The target was an unannotated protein from an Actinomycetes bacterium, possibly a single domain of it.

Target sequence: MELRQGPPQLGSSQVRGRGLLVAMTIEQIFDTLAVRLISENVSGLSLKINWHFTDMSGTADERWLLGLSHRTLYSVQGRNDEKAQATLTMARSTLISIIIQETTFLDEIGKGSIVIDGDATALLTIFGNLDAFPNSFNIVEP

Starting nanobody, numbered sequentially along the chain: DVQLQESGGGLVQAGGSLRLSCAASGSTLSNSYVGWWRQAPGKEREFVARINNAGKITLADSVKGRFTISIDSAENTLALQMNRLKPEDTAVYYCFALNKHPYWGQGTQVTVSS

A model of the two together, with the target as the first chain:
Amino acid sequence: MELRQGPPQLGSSQVRGRGLLVAMTIEQIFDTLAVRLISENVSGLSLKINWHFTDMSGTADERWLLGLSHRTLYSVQGRNDEKAQATLTMARSTLISIIIQETTFLDEIGKGSIVIDGDATALLTIFGNLDAFPNSFNIVEP
Amino acid sequence: DVQLQESGGGLVQAGGSLRLSCAASGSTLSNSYVGWWRQAPGKEREFVARINNAGKITLADSVKGRFTISIDSAENTLALQMNRLKPEDTAVYYCFALNKHPYWGQGTQVTVSS
């Protein structure tokens, strides 16, 4: 048996950076957030945020649910939960730009690139408890 | 940096009206996510009214039909008109704004006597 390793795995060669990150699926992006969750800070919290990706219309990725329960972030493709505390409307490309540290979540809310429908304080609770990875949601000093 | 200052609180008899105002400096309230929250003694802070960053207004069920929220862009102020006040509306009312950062005001006391 023969395995072909060569250039077709450029996506795995991480050294290029931006191209690989732009290819990430929404599921992979949410998994990255789940790894960053500071679980001891969110004991007893149960929150849900709907995501509506405006540039994914007509695909399975148009809507996602991101939930916090039992100190764990989970995500569900294609789900919209009417009991969620908030719905975020944004482009997938905007989410990528945040992940690769070209912008921040708060900056895009301020620009209107991310529209919040519902309880923004629930959103801040989730993002304010992500690990100190440098491009984290900035809720610094009032 | 953004500062939010509430005004217009006070003592009013049940059935009366008050108008709260929240003046913002350091940031423009238009296109911001803004709102009013309140906290009564011994209770958790609760949502009252908001205008999201696309201009959609939402009111808590307990105040629908009695309260109105608005932004005065020229004055850069957020207002809460409170009509037909009830003793249950007694609380400290806080202005909240989210633009580049989340900001809370220091609060203004509203007391509704029976």

All structures and binding outcomes were computed rather than measured.

## Step 1: R50K/L98Y/N99V

The starting nanobody was the first template. R50K/L98Y/N99V replaced its R50, which hydrogen-bonded to the target's G118 backbone; L98, which rested against target L106 and I109; and N99, which grazed target L106 and G110. The variant was predicted to lose much of its affinity. No reliable binding pose emerged, and no single change could be blamed.

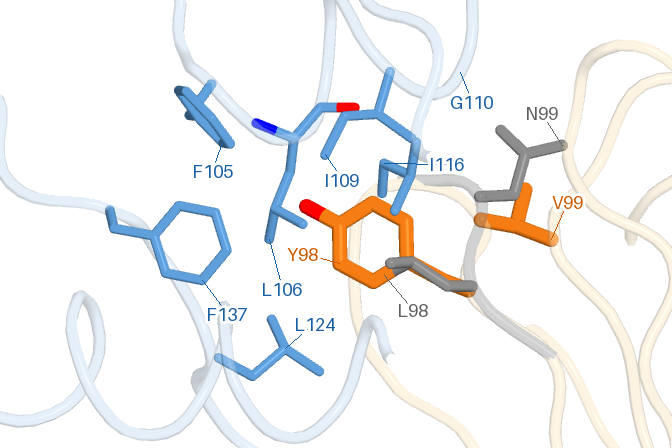
L98Y/N99V is overlaid on the template's pose near target L106, I109 and G110, with old side chains gray, new ones orange and target residues blue. Dashes in these pictures mark polar contacts in a single prediction; the discussion ignores those that don't recur across predictions.

## Step 2: N53V/K56R/F96S

Binder N53 hydrogen-bonded to the backbone of target I109, I114 and I116, K56 formed a salt bridge with target D117, and F96 lay against target L124. With N53V/K56R/F96S, the design ranked far below the template in predicted binding. It could not be placed with confidence. Valine lacks asparagine's hydrogen-bonding amide, a plausible but unisolated cause.

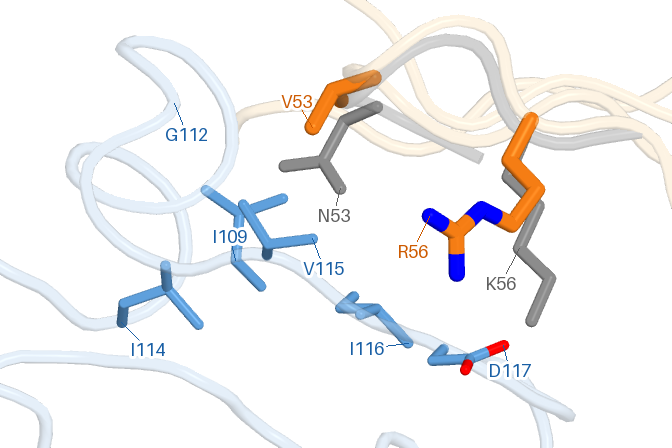
N53V/K56R is overlaid on the template's pose near target I109, I114, I116 and D117.

## Step 3: N53L

N53L altered only the CDR2 asparagine that bonded to the target backbone. The binder ended up with far weaker predicted binding and no dependable pose. Leucine is close to asparagine in size but nonpolar, suggesting that this site needed the amide's hydrogen bonds.

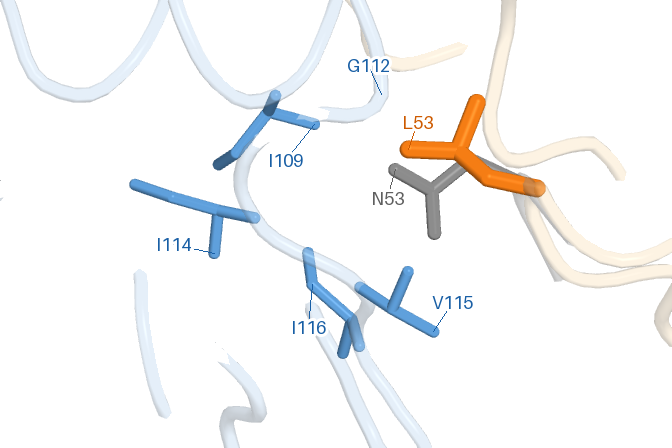
N53L is overlaid on the template's pose beside target I109, I114 and I116.

## Step 4: R50P

R50P removed the arginine that touched and hydrogen-bonded to target G118. Carrying this change, the modelled complex appeared far less stable than the template's, and its arrangement was uncertain. Proline cannot donate a hydrogen bond and may also have distorted the start of CDR2.

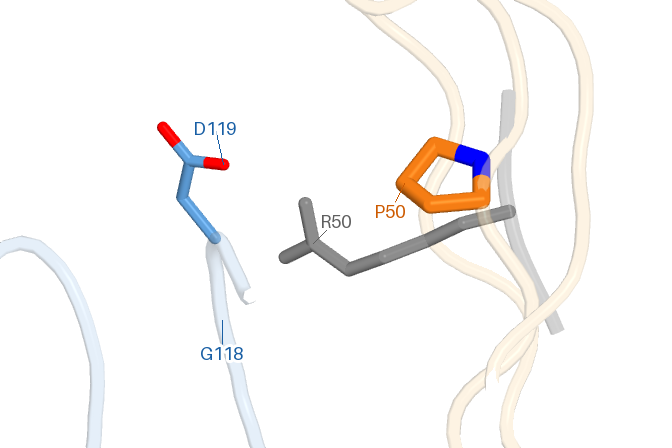
R50P is overlaid on the template's pose beside target G118 and D119.

## Step 5: Y33F/A54L/F96M

In CDR1, Y33 lay against target I116 and A120 and hydrogen-bonded to the backbone of G118 and A120. Binder A54 and F96 met target V115 and L124, respectively. The Y33F/A54L/F96M variant was expected to suffer a large loss of affinity. It had no convincing pose. Removal of the tyrosine hydroxyl was a reasonable suspect, although the accompanying changes could have contributed.

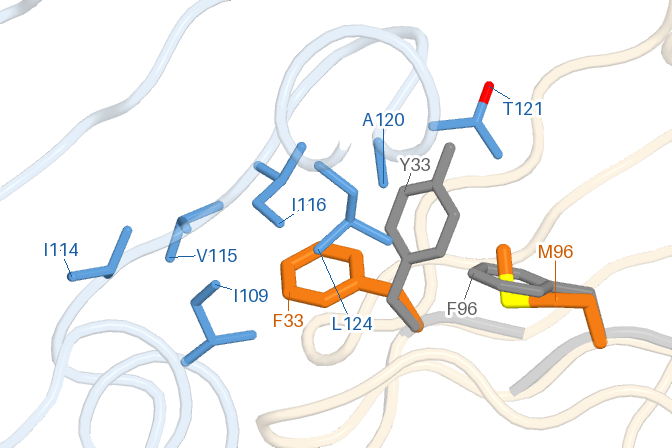
Y33F/F96M is overlaid on the template's pose near target I116, A120 and L124.

## Step 6: R50S

R50S exchanged the arginine bonded to target G118 for serine. With it, the design ranked far above the template in predicted binding and became the new template.

S50 kept the hydrogen bond to the G118 backbone. In the binder's framework, W37 gained a hydrogen bond to target D119, and F47 settled against target G118 and D119. The short side chain probably let this target loop approach the framework while still offering it a donor. That apparently outweighed the loss of binder N53's bonds to target I114 and I116, and of A54's contact with target V115.

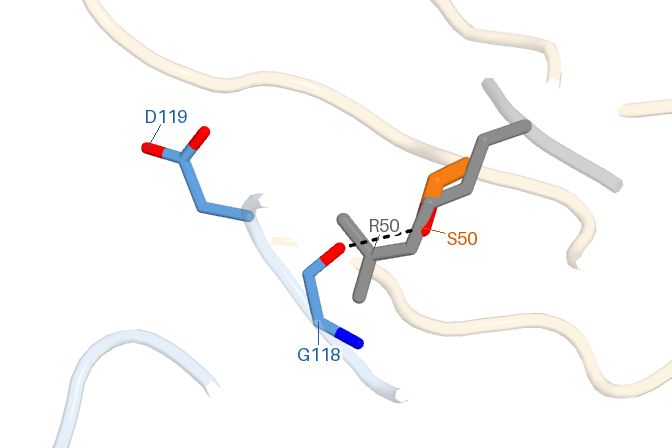
R50S is shown beside target G118 and D119.

## Step 7: N52G

N52G removed a CDR2 side chain that hydrogen-bonded to target D117 and the I116 backbone. The binder ended up with better predicted binding, and the change joined the template.

G52 only brushed those residues, and binder K56 lost its salt bridge to D117. However, binder N53 regained its bonds to target I114 and I116, and Y33 now met target G118. Glycine's small size and flexibility may have let its neighbors fit better.

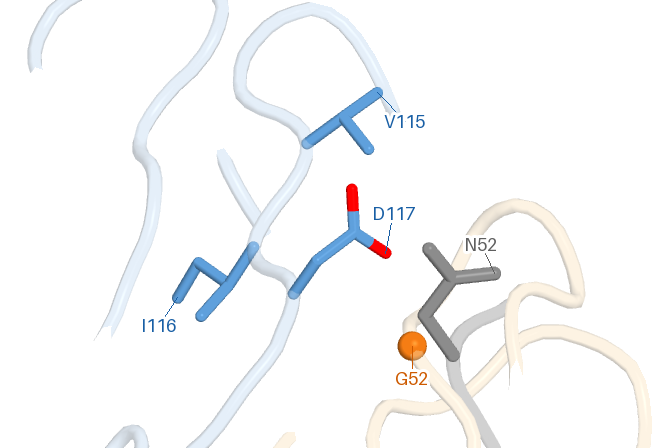
N52G is shown beside target V115, I116 and D117.

## Step 8: S50N/G52A/L98I

Binder S50 bonded to target G118, G52 skimmed target I116 and D117, and L98 lightly touched target L106, I109, I116 and A120. Carrying S50N/G52A/L98I, the modelled complex appeared much less stable than the template's. No trustworthy pose was found. Enlarging positions 50 and 52 may have crowded the target, but an effect of L98I could not be excluded.

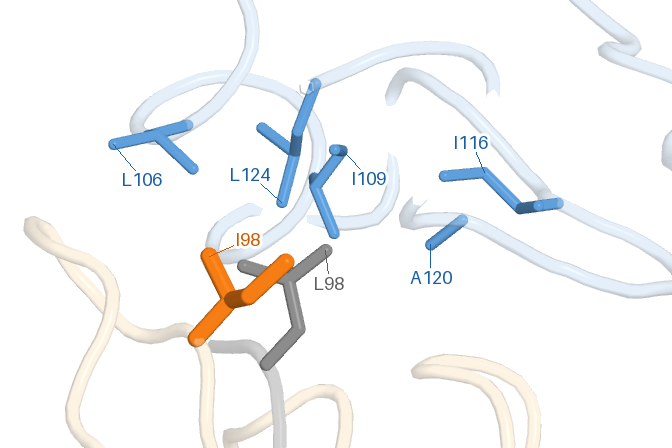
L98I is shown among target L106, I109, I116, A120 and L124.

## Step 9: P102I

P102I replaced a CDR3 proline in marginal contact with target L106 and L124. The variant was predicted to lose affinity sharply. I102 did pack against L124, so the contacts did not explain the loss. Its bulkier, branched side chain may have disturbed the loop.

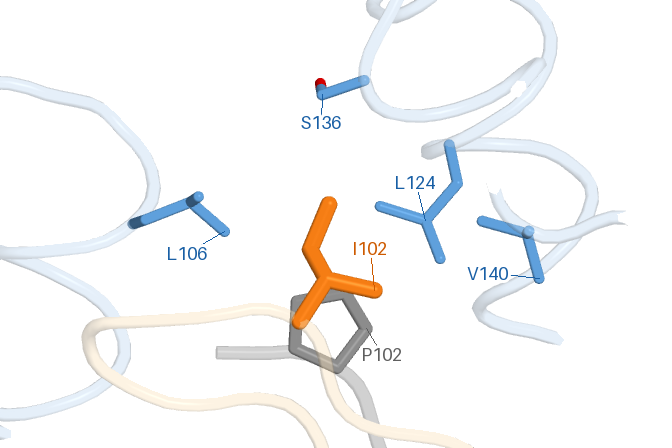
P102I is shown near target L106 and L124.

## Step 10: A54G/F96M/P102A

Binder A54 rested on target V115, while F96 grazed target L124 and P102 grazed target L106 and L124. With A54G/F96M/P102A, the design ranked above the template in predicted binding, and all three changes were carried forward.

The new residues made only light contact: G54 with target V115, M96 with target T121, and A102 with target L106 and L124. Binder Q106, in the framework, gained contact with target P142. Smaller or more flexible side chains may have eased the fit, though none could be credited individually.

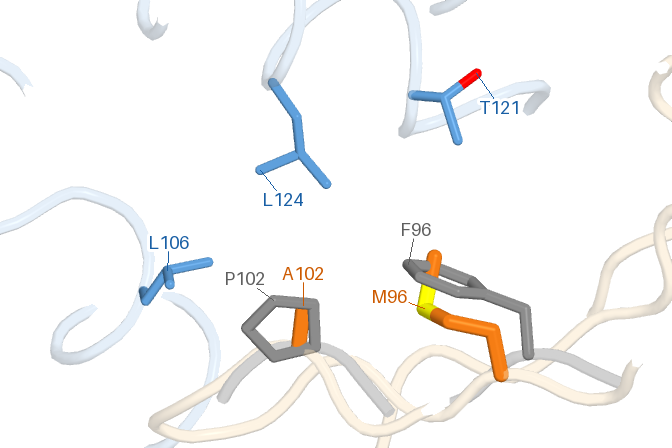
F96M/P102A is shown near target L106, T121 and L124.

## Step 11: S50T/N53G/T58V

S50T/N53G/T58V changed residues that all bonded to the target backbone: binder S50 and T58 at G118, and binder N53 at I109, I114 and I116. The binder ended up with much poorer computed binding and no clear placement. Neither glycine nor valine offers side-chain hydrogen bonds, which probably contributed.

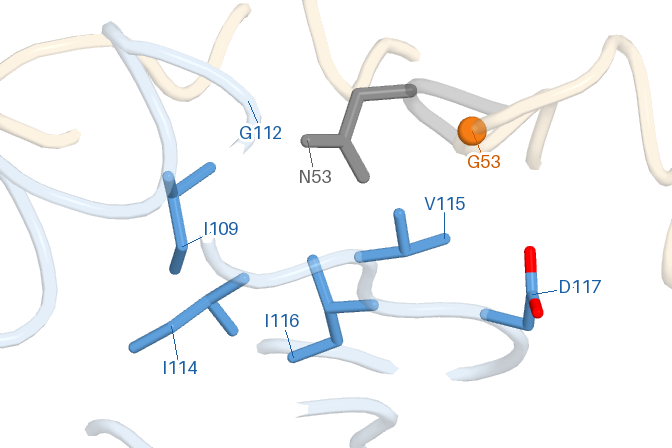
N53G is overlaid on the template's pose near target I109, I114 and I116.

## Step 12: K56T/T58I/K100E

Binder K56 leaned on target D117, T58 bonded to target G118, and K100 brushed target L106 and D107. Carrying K56T/T58I/K100E, the modelled complex appeared far less stable than the template's. Its geometry was unresolved. Losing the T58 hydroxyl could have hurt, as could making the binder more negative near the target's aspartates.

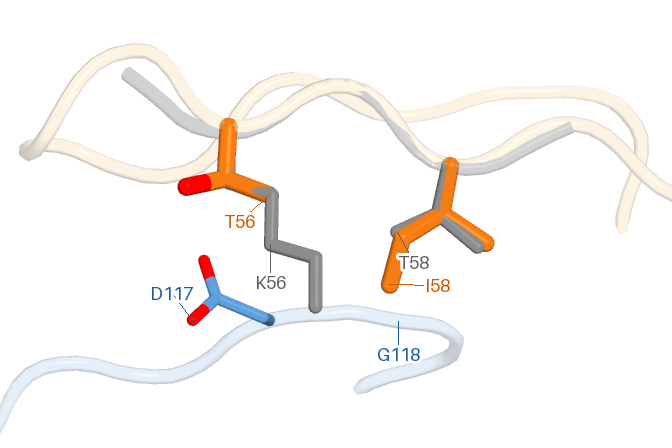
K56T/T58I is overlaid on the template's pose beside target D117 and G118.

## Step 13: S50D/G52N/L98F

Binder S50 bonded to target G118, G52 lightly met target I116 and D117, and L98 now packed against target L106 and L124. The S50D/G52N/L98F variant was expected to lose a great deal of affinity. It yielded no reliable pose. Every change added bulk, and aspartate may also have been repelled by target D119.

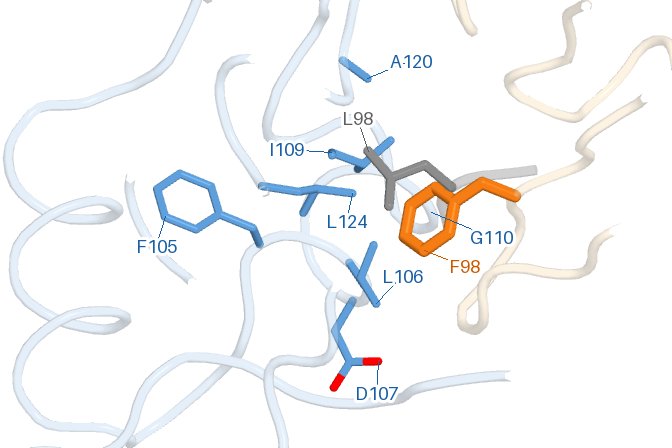
L98F is shown among target L106, I109 and L124.

## Step 14: Y33E

Y33E replaced the tyrosine that covered target I116 and A120 and bonded to the G118 and A120 backbone. With it, the design ranked far below the template in predicted binding and could not be confidently positioned. Shorter and negatively charged, glutamate probably reproduced neither the ring's packing nor the hydroxyl's bonds.

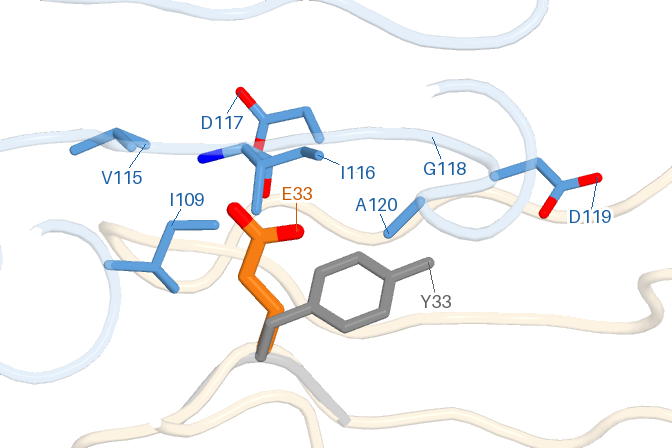
Y33E is overlaid on the template's pose near target I116, G118 and A120.

## Step 15: K100Y

K100Y replaced a CDR3 lysine that just reached target L106 and D107. The binder was predicted to bind about as well as before, so the template was kept. Y100 lay against target D107, G110 and K111, and binder L98 gained packing with target I109, but binder Q106 lost its packing with target P142. These effects may have cancelled.

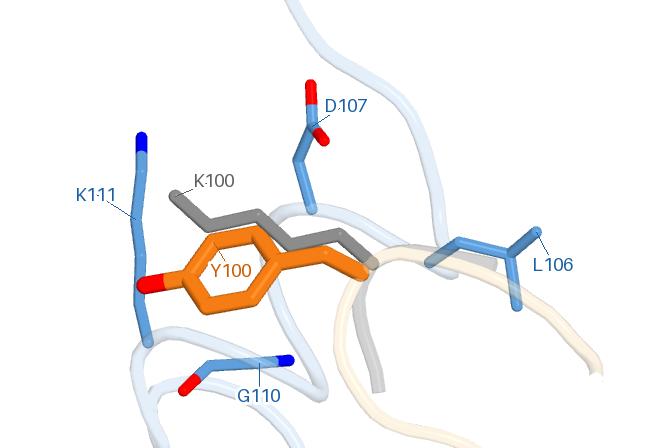
K100Y is shown beside target D107, G110 and K111.

## What the predictions favored

The best design carried R50S/N52G/A54G/F96M/P102A and had a confidently modelled interface, with far better predicted binding than the start.

Final sequence: DVQLQESGGGLVQAGGSLRLSCAASGSTLSNSYVGWWRQAPGKEREFVASIGNGGKITLADSVKGRFTISIDSAENTLALQMNRLKPEDTAVYYCMALNKHAYWGQGTQVTVSS

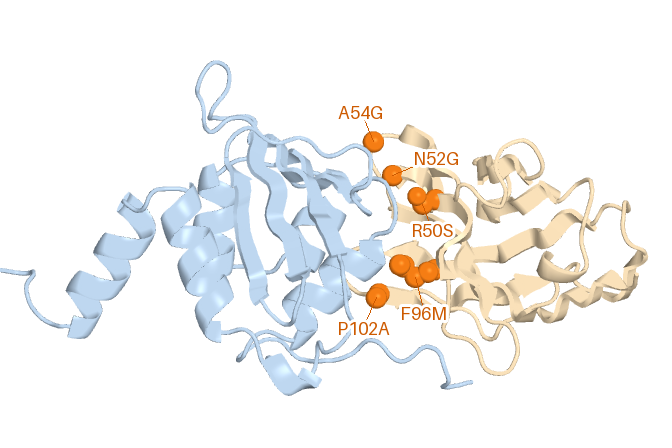
The final complex is shown with the target pale blue, the binder pale orange and side chains differing from the start as orange spheres.

The predictions favored hydrogen bonds from neutral side chains to the target backbone. Binder Y33 supplied a ring and hydroxyl near target I116, G118 and A120, and N53 offered an amide to target I109, I114 and I116. Binder S50 and T58 presented small hydroxyl groups to target G118. Around them, binder W37, F47 and W104 covered the target's G118, D119 and T121, K56 met target D117, and L98 provided hydrophobic contact with target L106 and L124.

Small residues were favored at binder positions 50 and 52 and, less certainly, at 54 and 102. The clearest changes to avoid were glutamate at 33, proline at 50, leucine at 53 and isoleucine at 102. Added packing alone did not ensure better predicted binding, which seemed to depend more on letting the backbone-binding side chains reach the target.